Target, a thioesterase domain-containing protein from Pleosporales (possibly just one domain of it): MSGSLHGGAVALLFDICTSTAINAVNREGFWDTGHVSRNLNCTYMRPAPEGAKVFVESWVVHLGKRMGLTAGVMKLDSLDGKVCYSCEHGKASVGSSSL

Starting nanobody (VHH): QVQLVESGGGLVQPRGSLRLSCAASGFTVEDFSTSWYRQAPGKEREMVSTIIRYNGRPNYSDSVKGRFTISRDNAKNTVYLHMNSLKPEDTAVYYCNAPISRYGPWGQGTQVTVSS

Predicted structure:
Amino acid sequence: MSGSLHGGAVALLFDICTSTAINAVNREGFWDTGHVSRNLNCTYMRPAPEGAKVFVESWVVHLGKRMGLTAGVMKLDSLDGKVCYSCEHGKASVGSSSL
Amino acid sequence: QVQLVESGGGLVQPRGSLRLSCAASGFTVEDFSTSWYRQAPGKEREMVSTIIRYNGRPNYSDSVKGRFTISRDNAKNTVYLHMNSLKPEDTAVYYCNAPISRYGPWGQGTQVTVSS
């Protein structure tokens, strides 16, 4: 069925947005030399009608020395809308953390 | 309205056991991974354990591995932390959290005190 956001596009958007969330909170010696995905788990929670606006929210849940968790949600029509897709994204720091 | 409520804390002797509960409302516990955190006086909040939404797989911090067990009861919409072999250094307020939005929900916490 066409008309809904393709699952691969959902995953790509979440990968980009949640990875960017790390770059917004990193600092010298802490997650600043790159990071890679360990897992990307996306869940279809409810249908998004064809043509609906989808708003993406992403953030860091937790960053440890080497491993971290980021998350994201896609909401229908507004930032206060119902969650249609969600993502939990396990990340690993490429470089040494100074924690 | 999305809420998490912790309960089950209390005073316990060393090597004792407790079960903490994280009761969820406004969302289904199997749709989001749920984590337990703890904060001891004068210390920063630290992650204790997580139960992964898609397969129910538990993860533990090194300080509790082998002593604590996290589990999920989907019918009761509740996540549990079974704490065994408790030590004084486990004394803290325990919080649960699910990544539904960047501001929460966080529960109010439940106090665990381990003393002789």
């Amino acid at each position: 069925m066409s008309g809904s956001l393709h699952g691969g596009a959902v995953a790509l958007l979440f990968d980009i947005c949640t990875s960017t969330a790390i770059n917004a909170v990193n600092r010298e010696g802490f997650w600043d030399t790159g990071h890679v995905s360990r897992n990307l788990n996306c869940t279809y929670m409810r249908p998004a009608p064809e043509g609906a606006k989808v708003f993406v929210e992403s953030w860091v849940v937790h960053l440890g020395k080497r491993m971290g968790l980021t998350a994201g949600v896609m909401k229908l029509d507004s930032l206060d809308g119902k969650v249609c897709y969600s993502c939990e994204h396990g990340k690993a720091s490429v470089g040494s953390s100074s924690l | 309205q999305v809420q998490l409520v912790e309960s089950g804390g209390g005073l316990v002797q060393p090597r004792g056991s407790l079960r903490l509960s994280c009761a969820a409302s406004g969302f289904t516990v199997e749709d989001f991974s749920t984590s337990w955190y703890r904060q001891a006086p004068g210390k920063e909040r630290e992650m204790v354990s997580t139960i992964i939404r898609y397969n129910g797989r538990p993860n533990y911090s090194d300080s509790v591995k082998g002593r604590f067990t996290i589990s999920r009861d989907n019918a009761k919409n509740t996540v549990y932390l079974h704490m065994n072999s408790l030590k004084p250094e486990d004394t803290a307020v325990y919080y649960c959290n699910a990544p539904i939005s960047r501001y929460g929900p966080w529960g109010q916490g439940t106090q665990v005190t381990v003393s002789s």

The site lay mainly on the target's strands. In the starting model, the binder's Ser33 in CDR1 hydrogen-bonded to target Glu88 through both backbone and side chain. Its Arg53 in CDR2 formed a salt bridge with that glutamate and hydrogen bonds with target Asn41 and Ser86. Binder Asp31 and Phe32 rested on target Met45, Tyr54 on Asn41, and the CDR3 residues Pro99 and Arg102 on Glu88 and Trp59, respectively. Numbering runs sequentially along each chain and follows no antibody scheme.

All structures here were computed, so every effect on binding is a prediction and not a measurement. Each step made one or two swaps in the parent sequence, the best design up to that point, and only a variant that improved on it took its place.

## Step 1: Pro99

With glycine in place of Pro99, the binder was predicted to grip the target worse. Proline had rested against target Glu88, whereas the variant could not be placed on the target with confidence. Glycine removes the ring and frees the backbone, so the loop may have lost both contact surface and stiffness.

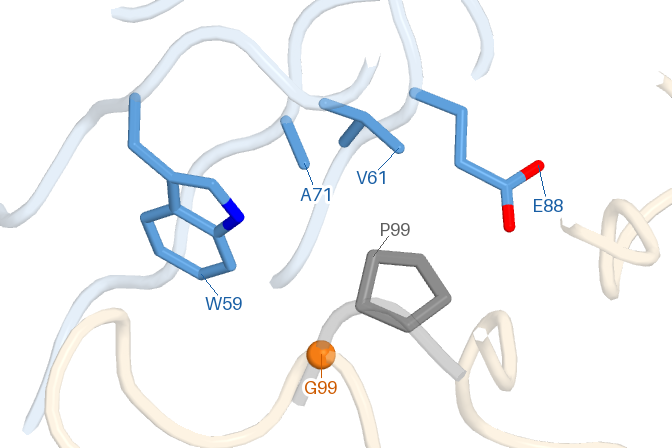
Glycine in place of Pro99 near target Trp59, Val61, Ala71 and Glu88, with the old side chain gray, the new one orange and target residues blue. Only one of the repeated predictions is pictured each time, with dashes for its possible hydrogen bonds; only those that persist from model to model count as bonds in the text.

## Step 2: Ser33 and Ser101

Introduced together, glycine in place of Ser33 and aspartate in place of Ser101 loosened predicted binding. No reliable pose emerged. Glycine lacks the hydroxyl that Ser33 had offered target Glu88, and aspartate put a negative charge where Ser101 had grazed target Glu57 and Trp59. Either swap could have been responsible.

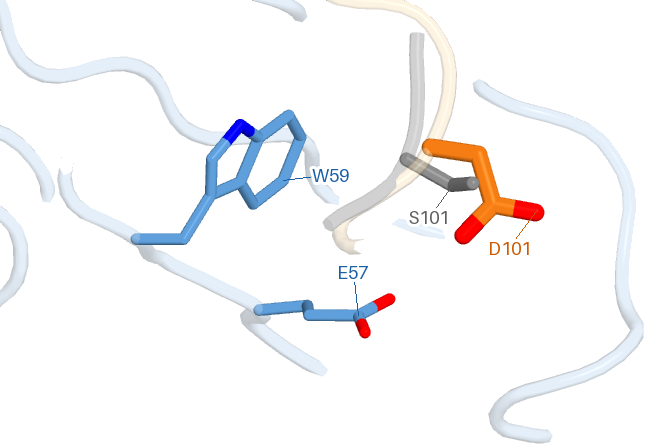
Aspartate in place of Ser101, with target Glu57 and Trp59.

## Step 3: Ile100 and Ser101

For arginine in place of Ile100 with glycine in place of Ser101, binding was expected to fall. The old residues had only brushed the target, Ile100 at Trp59 and Val73, and Ser101 at Glu57 and Trp59. The variant's position was uncertain, and such light contacts did not explain the loss.

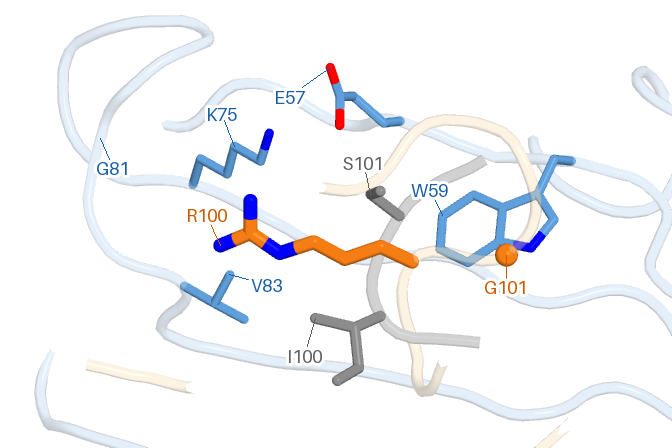
Arginine in place of Ile100 and glycine in place of Ser101, with target Glu57, Trp59, Lys75 and Val83.

## Step 4: Phe32 and Ile100

With arginine in place of Phe32 and tryptophan in place of Ile100, the modelled grip weakened. The binder found no dependable pose. Phe32 had lain on target Met45, a nonpolar partner better suited to a ring than to a charge, though the added bulk at position 100 could equally have been the cause.

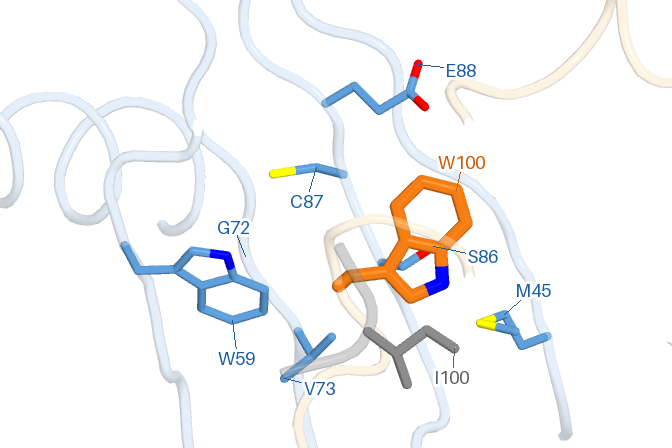
Tryptophan in place of Ile100, with target Met45, Trp59, Val73 and Glu88.

## Step 5: Arg53

Engineered into the parent sequence, threonine in place of Arg53 loosened predicted binding. Arginine had bridged target Asn41, Ser86 and Glu88, and without it the docking became uncertain. Short and uncharged, threonine could not supply the salt bridge and probably could not span those partners.

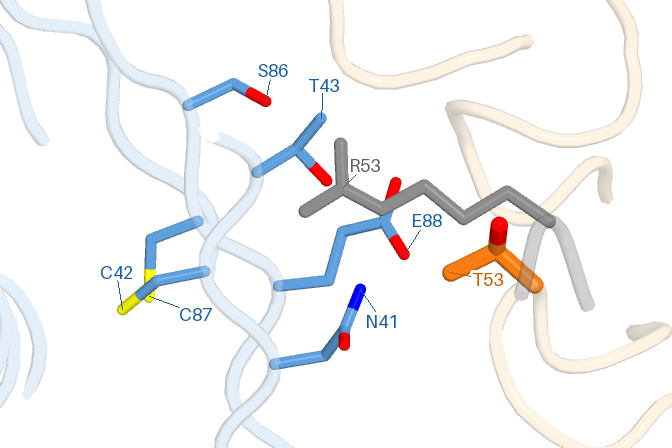
Threonine in place of Arg53, with target Asn41, Thr43, Ser86 and Glu88.

## Step 6: Ser101

For methionine in place of Ser101, binding was expected to hold. Serine had skimmed target Glu57 and Trp59, and methionine skimmed only Trp59. Elsewhere, binder Pro99 gained contact with target Val61 while binder Asp31 left Met45. In this pose, position 101 seemed to have little to lose. The swap was not kept.

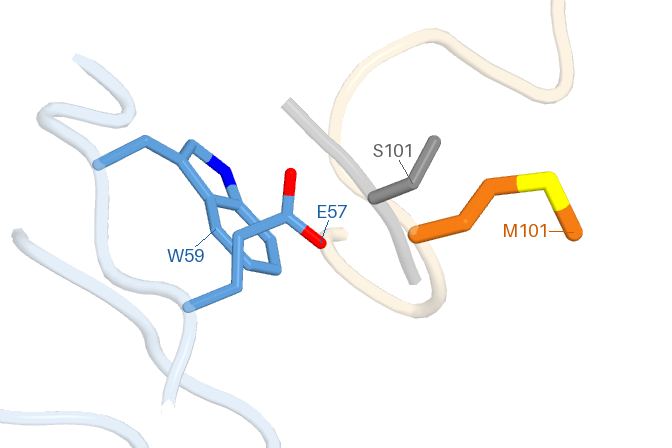
Methionine in place of Ser101, with target Glu57 and Trp59.

## Step 7: Phe32 and Pro99

With isoleucine in place of Phe32 and glycine in place of Pro99, the binder was predicted to hold the target less well. The old residues had touched target Met45 and Glu88, and the variant had no trustworthy placement. Since Gly99 had already been unfavorable alone, this said little about isoleucine.

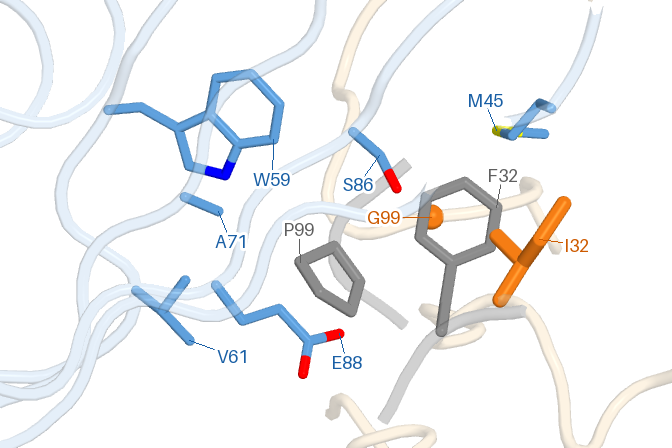
Isoleucine in place of Phe32 and glycine in place of Pro99, with target Met45, Trp59, Val61 and Glu88.

## Step 8: Arg53

Built into the parent sequence, glycine in place of Arg53 weakened computed binding. The pose was again unresolved. Like threonine, glycine gave up the reach and charge that had engaged target Asn41, Ser86 and Glu88, suggesting that arginine helped anchor the starting design.

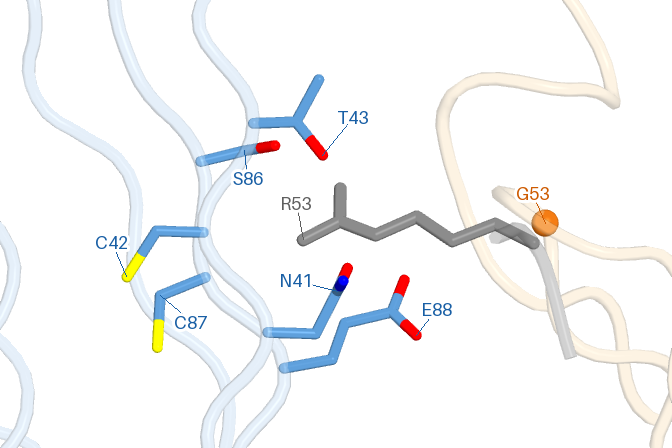
Glycine in place of Arg53, laid onto the parent's pose, with target Asn41, Thr43, Ser86 and Glu88.

## Step 9: Arg102

For aspartate in place of Arg102, binding was expected to drop. Arginine had lain against target Trp59, while the variant settled nowhere convincingly. A long, positive side chain suits an aromatic face. Aspartate is short and negative, and may also have been repelled by nearby target Glu57.

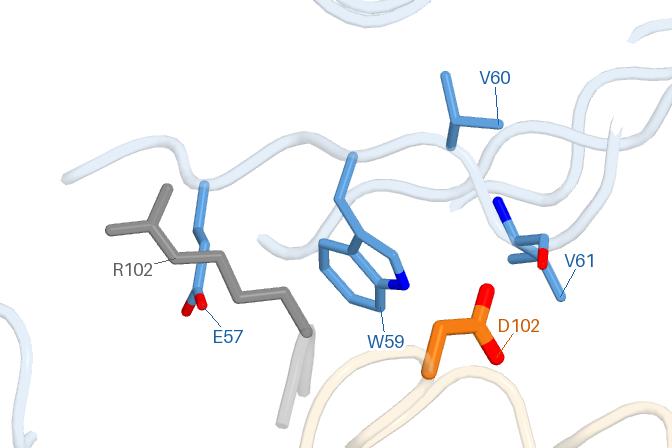
Aspartate in place of Arg102, laid onto the parent's pose, with target Glu57, Trp59 and Val61.

## Step 10: Ser33

With leucine in place of Ser33, the predicted grip was worse. Serine had hydrogen-bonded to target Glu88, and the variant's placement was unreliable. Leucine has no hydroxyl and may have crowded the glutamate with nonpolar bulk. The starting design was still the parent sequence.

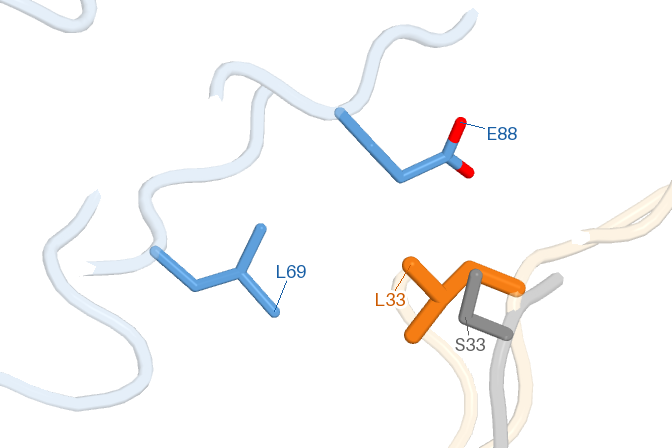
Leucine in place of Ser33, with target Leu69 and Glu88.

## Step 11: Pro99 and Arg102

Engineered in together, tryptophan in place of Pro99 and lysine in place of Arg102 tightened predicted binding. Where proline had leaned only on target Glu88, tryptophan also covered Trp59, Val61, Leu69 and Ala71, a nonpolar patch well suited to its broad ring. Lysine kept arginine's contact with Trp59 and added a backbone hydrogen bond to target Glu57.

The pose shifted. Binder Phe32 gained target Val83 and binder Ile52 met Glu88, while binder Ser33 lost its backbone bond to Glu88 and Arg53 its bonds to Asn41. Neither swap was tried alone, so the credit belonged to the pair, and both entered the parent sequence.

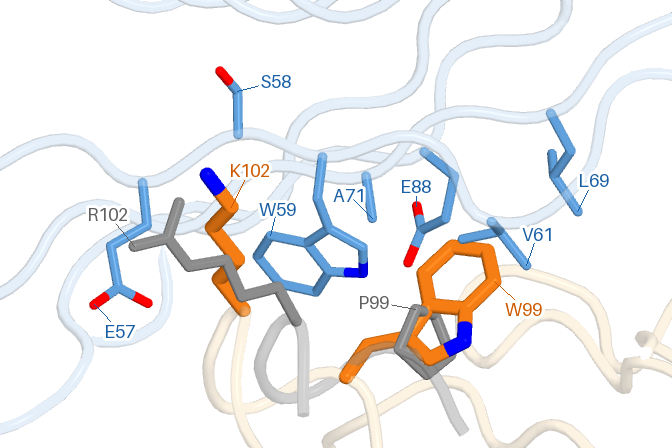
Tryptophan in place of Pro99 and lysine in place of Arg102, with target Glu57, Trp59, Val61, Leu69, Ala71 and Glu88.

## Step 12: Asn59

For serine in place of the binder's Asn59, binding was expected to stay about level. This CDR2 asparagine had only grazed target Leu69, and serine made no lasting contact. Such a marginal touch apparently mattered little, and asparagine stayed.

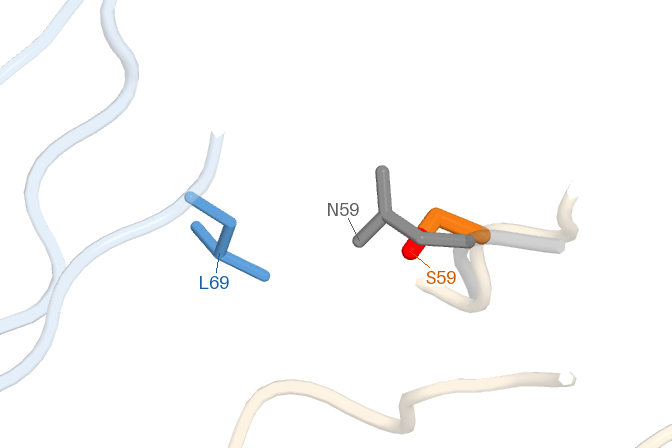
Serine in place of binder Asn59, with target Leu69.

## Step 13: Asn97

With tyrosine in place of Asn97, the binder was predicted to grip the target better. Asparagine, at the base of CDR3, had made no consistent contact. Tyrosine both rested against target Trp59 and hydrogen-bonded to it, probably because its longer, hydroxyl-tipped ring could bridge the gap. The swap was carried forward.

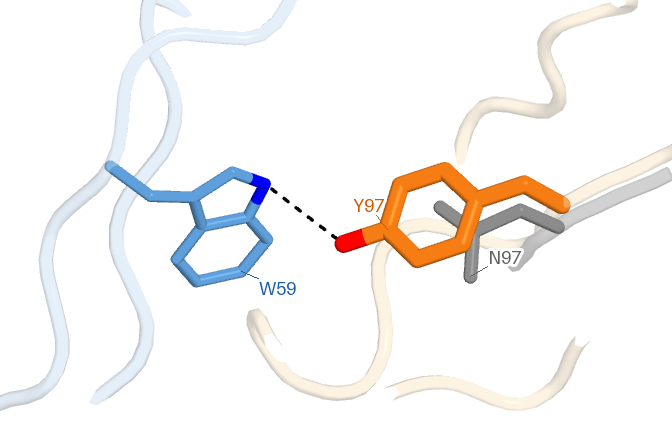
Tyrosine in place of Asn97, with target Trp59.

## Step 14: Ser101

Introduced into the parent sequence, tryptophan in place of Ser101 loosened predicted binding sharply. By now serine was hydrogen-bonding to target Glu57, whereas tryptophan only brushed Glu57, Trp59 and Lys75. Methionine had been tolerated here before that bond existed, so the lost bond, perhaps along with the ring's bulk, was a plausible cause. Serine was retained.

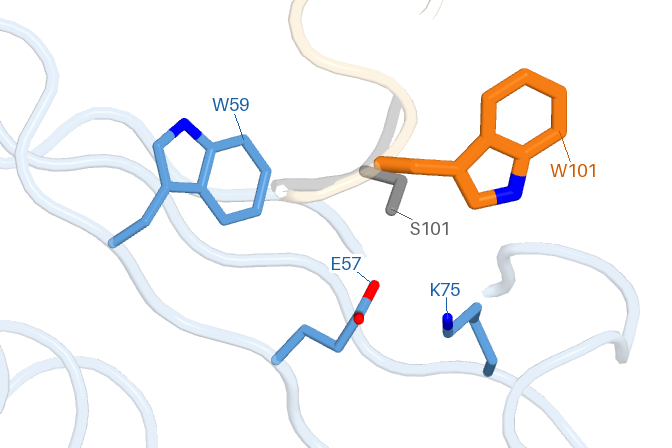
Tryptophan in place of Ser101, with target Glu57, Trp59 and Lys75.

## Step 15: Ile100

For tyrosine in place of Ile100, binding was expected to decline. Isoleucine had lightly touched target Glu57, Val73, Lys75 and Val83. Tyrosine settled against Val83 alone, and binder Lys102 came to rest on Glu57. These firmer contacts did not explain the result, although a larger side chain may have fitted poorly here. The swap was dropped.

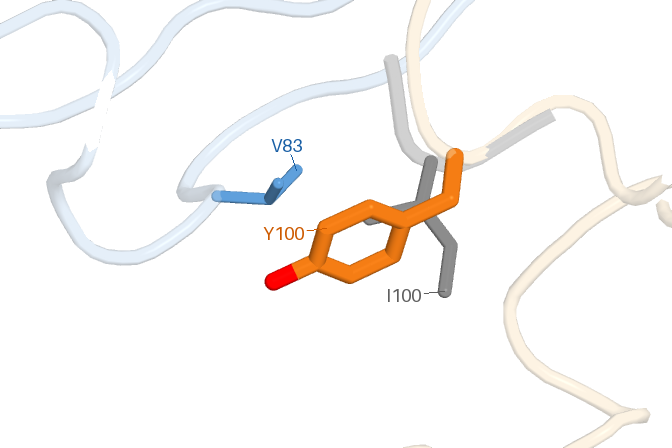
Tyrosine in place of Ile100, with target Val83.

## Step 16: Tyr54

With glycine in place of Tyr54, the modelled grip improved. Tyrosine had lain against target Asn41, and glycine made no sustained contact. Binder Asp31 also left target Met45, and binder Ser33 lost its remaining bond to Glu88. These losses did not account for the gain, though glycine may have let CDR2 sit more comfortably. The swap was kept.

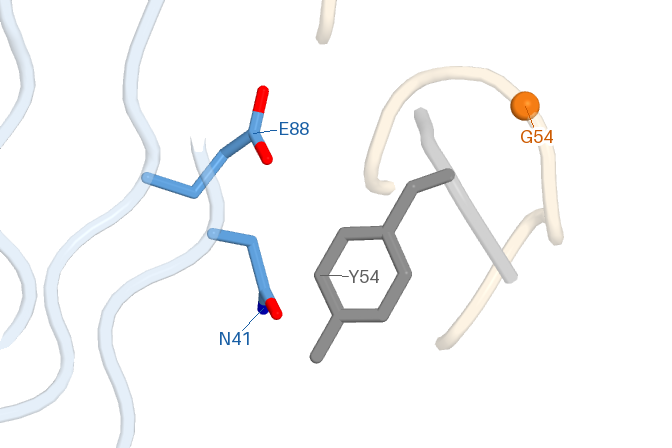
Glycine in place of Tyr54, with target Asn41 and Glu88.

## The resulting design

The best design overall: QVQLVESGGGLVQPRGSLRLSCAASGFTVEDFSTSWYRQAPGKEREMVSTIIRGNGRPNYSDSVKGRFTISRDNAKNTVYLHMNSLKPEDTAVYYCYAWISKYGPWGQGTQVTVSS

It carried Gly54, Tyr97, Trp99 and Lys102 and was predicted to bind far better than the start, with moderate confidence in the interface.

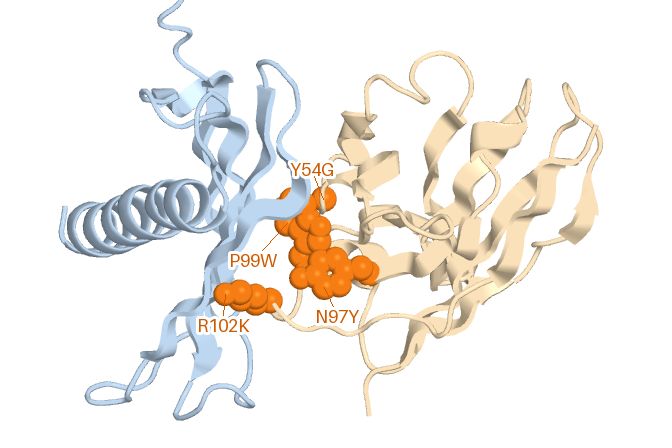
The whole final complex, target pale blue and binder pale orange, with side chains that differ from the start as orange spheres.

## What this target wants

The predictions favored aromatic coverage of the strand surface around target Trp59. Binder Trp99 spread across Trp59, Val61, Leu69, Ala71 and Glu88, while Tyr97 and a long, positive Lys102 also lay against Trp59. Beside them, they favored a small hydrogen-bonding serine at position 101 for target Glu57, and isoleucine at 100, with its backbone bond to target Lys75.

Binder Arg53 ended up against target Glu88 and hydrogen-bonded to Thr43, and was preferred to short replacements in the starting design. Its neighbor at 54 did better as glycine than as tyrosine. Nonpolar binder Phe32 covered target Met45 and Val83. Binder Tyr37, Met47, Thr50 and Ile52 met target Val61, His62, Leu69 and Glu88, respectively, but were never varied.

The predictions argued against glycine at 99, aspartate at 102, leucine at 33, a short side chain at 53, tyrosine at 100 and tryptophan at 101. Large rings were favored where they could lie against the Trp59 patch, and disfavored just beside it.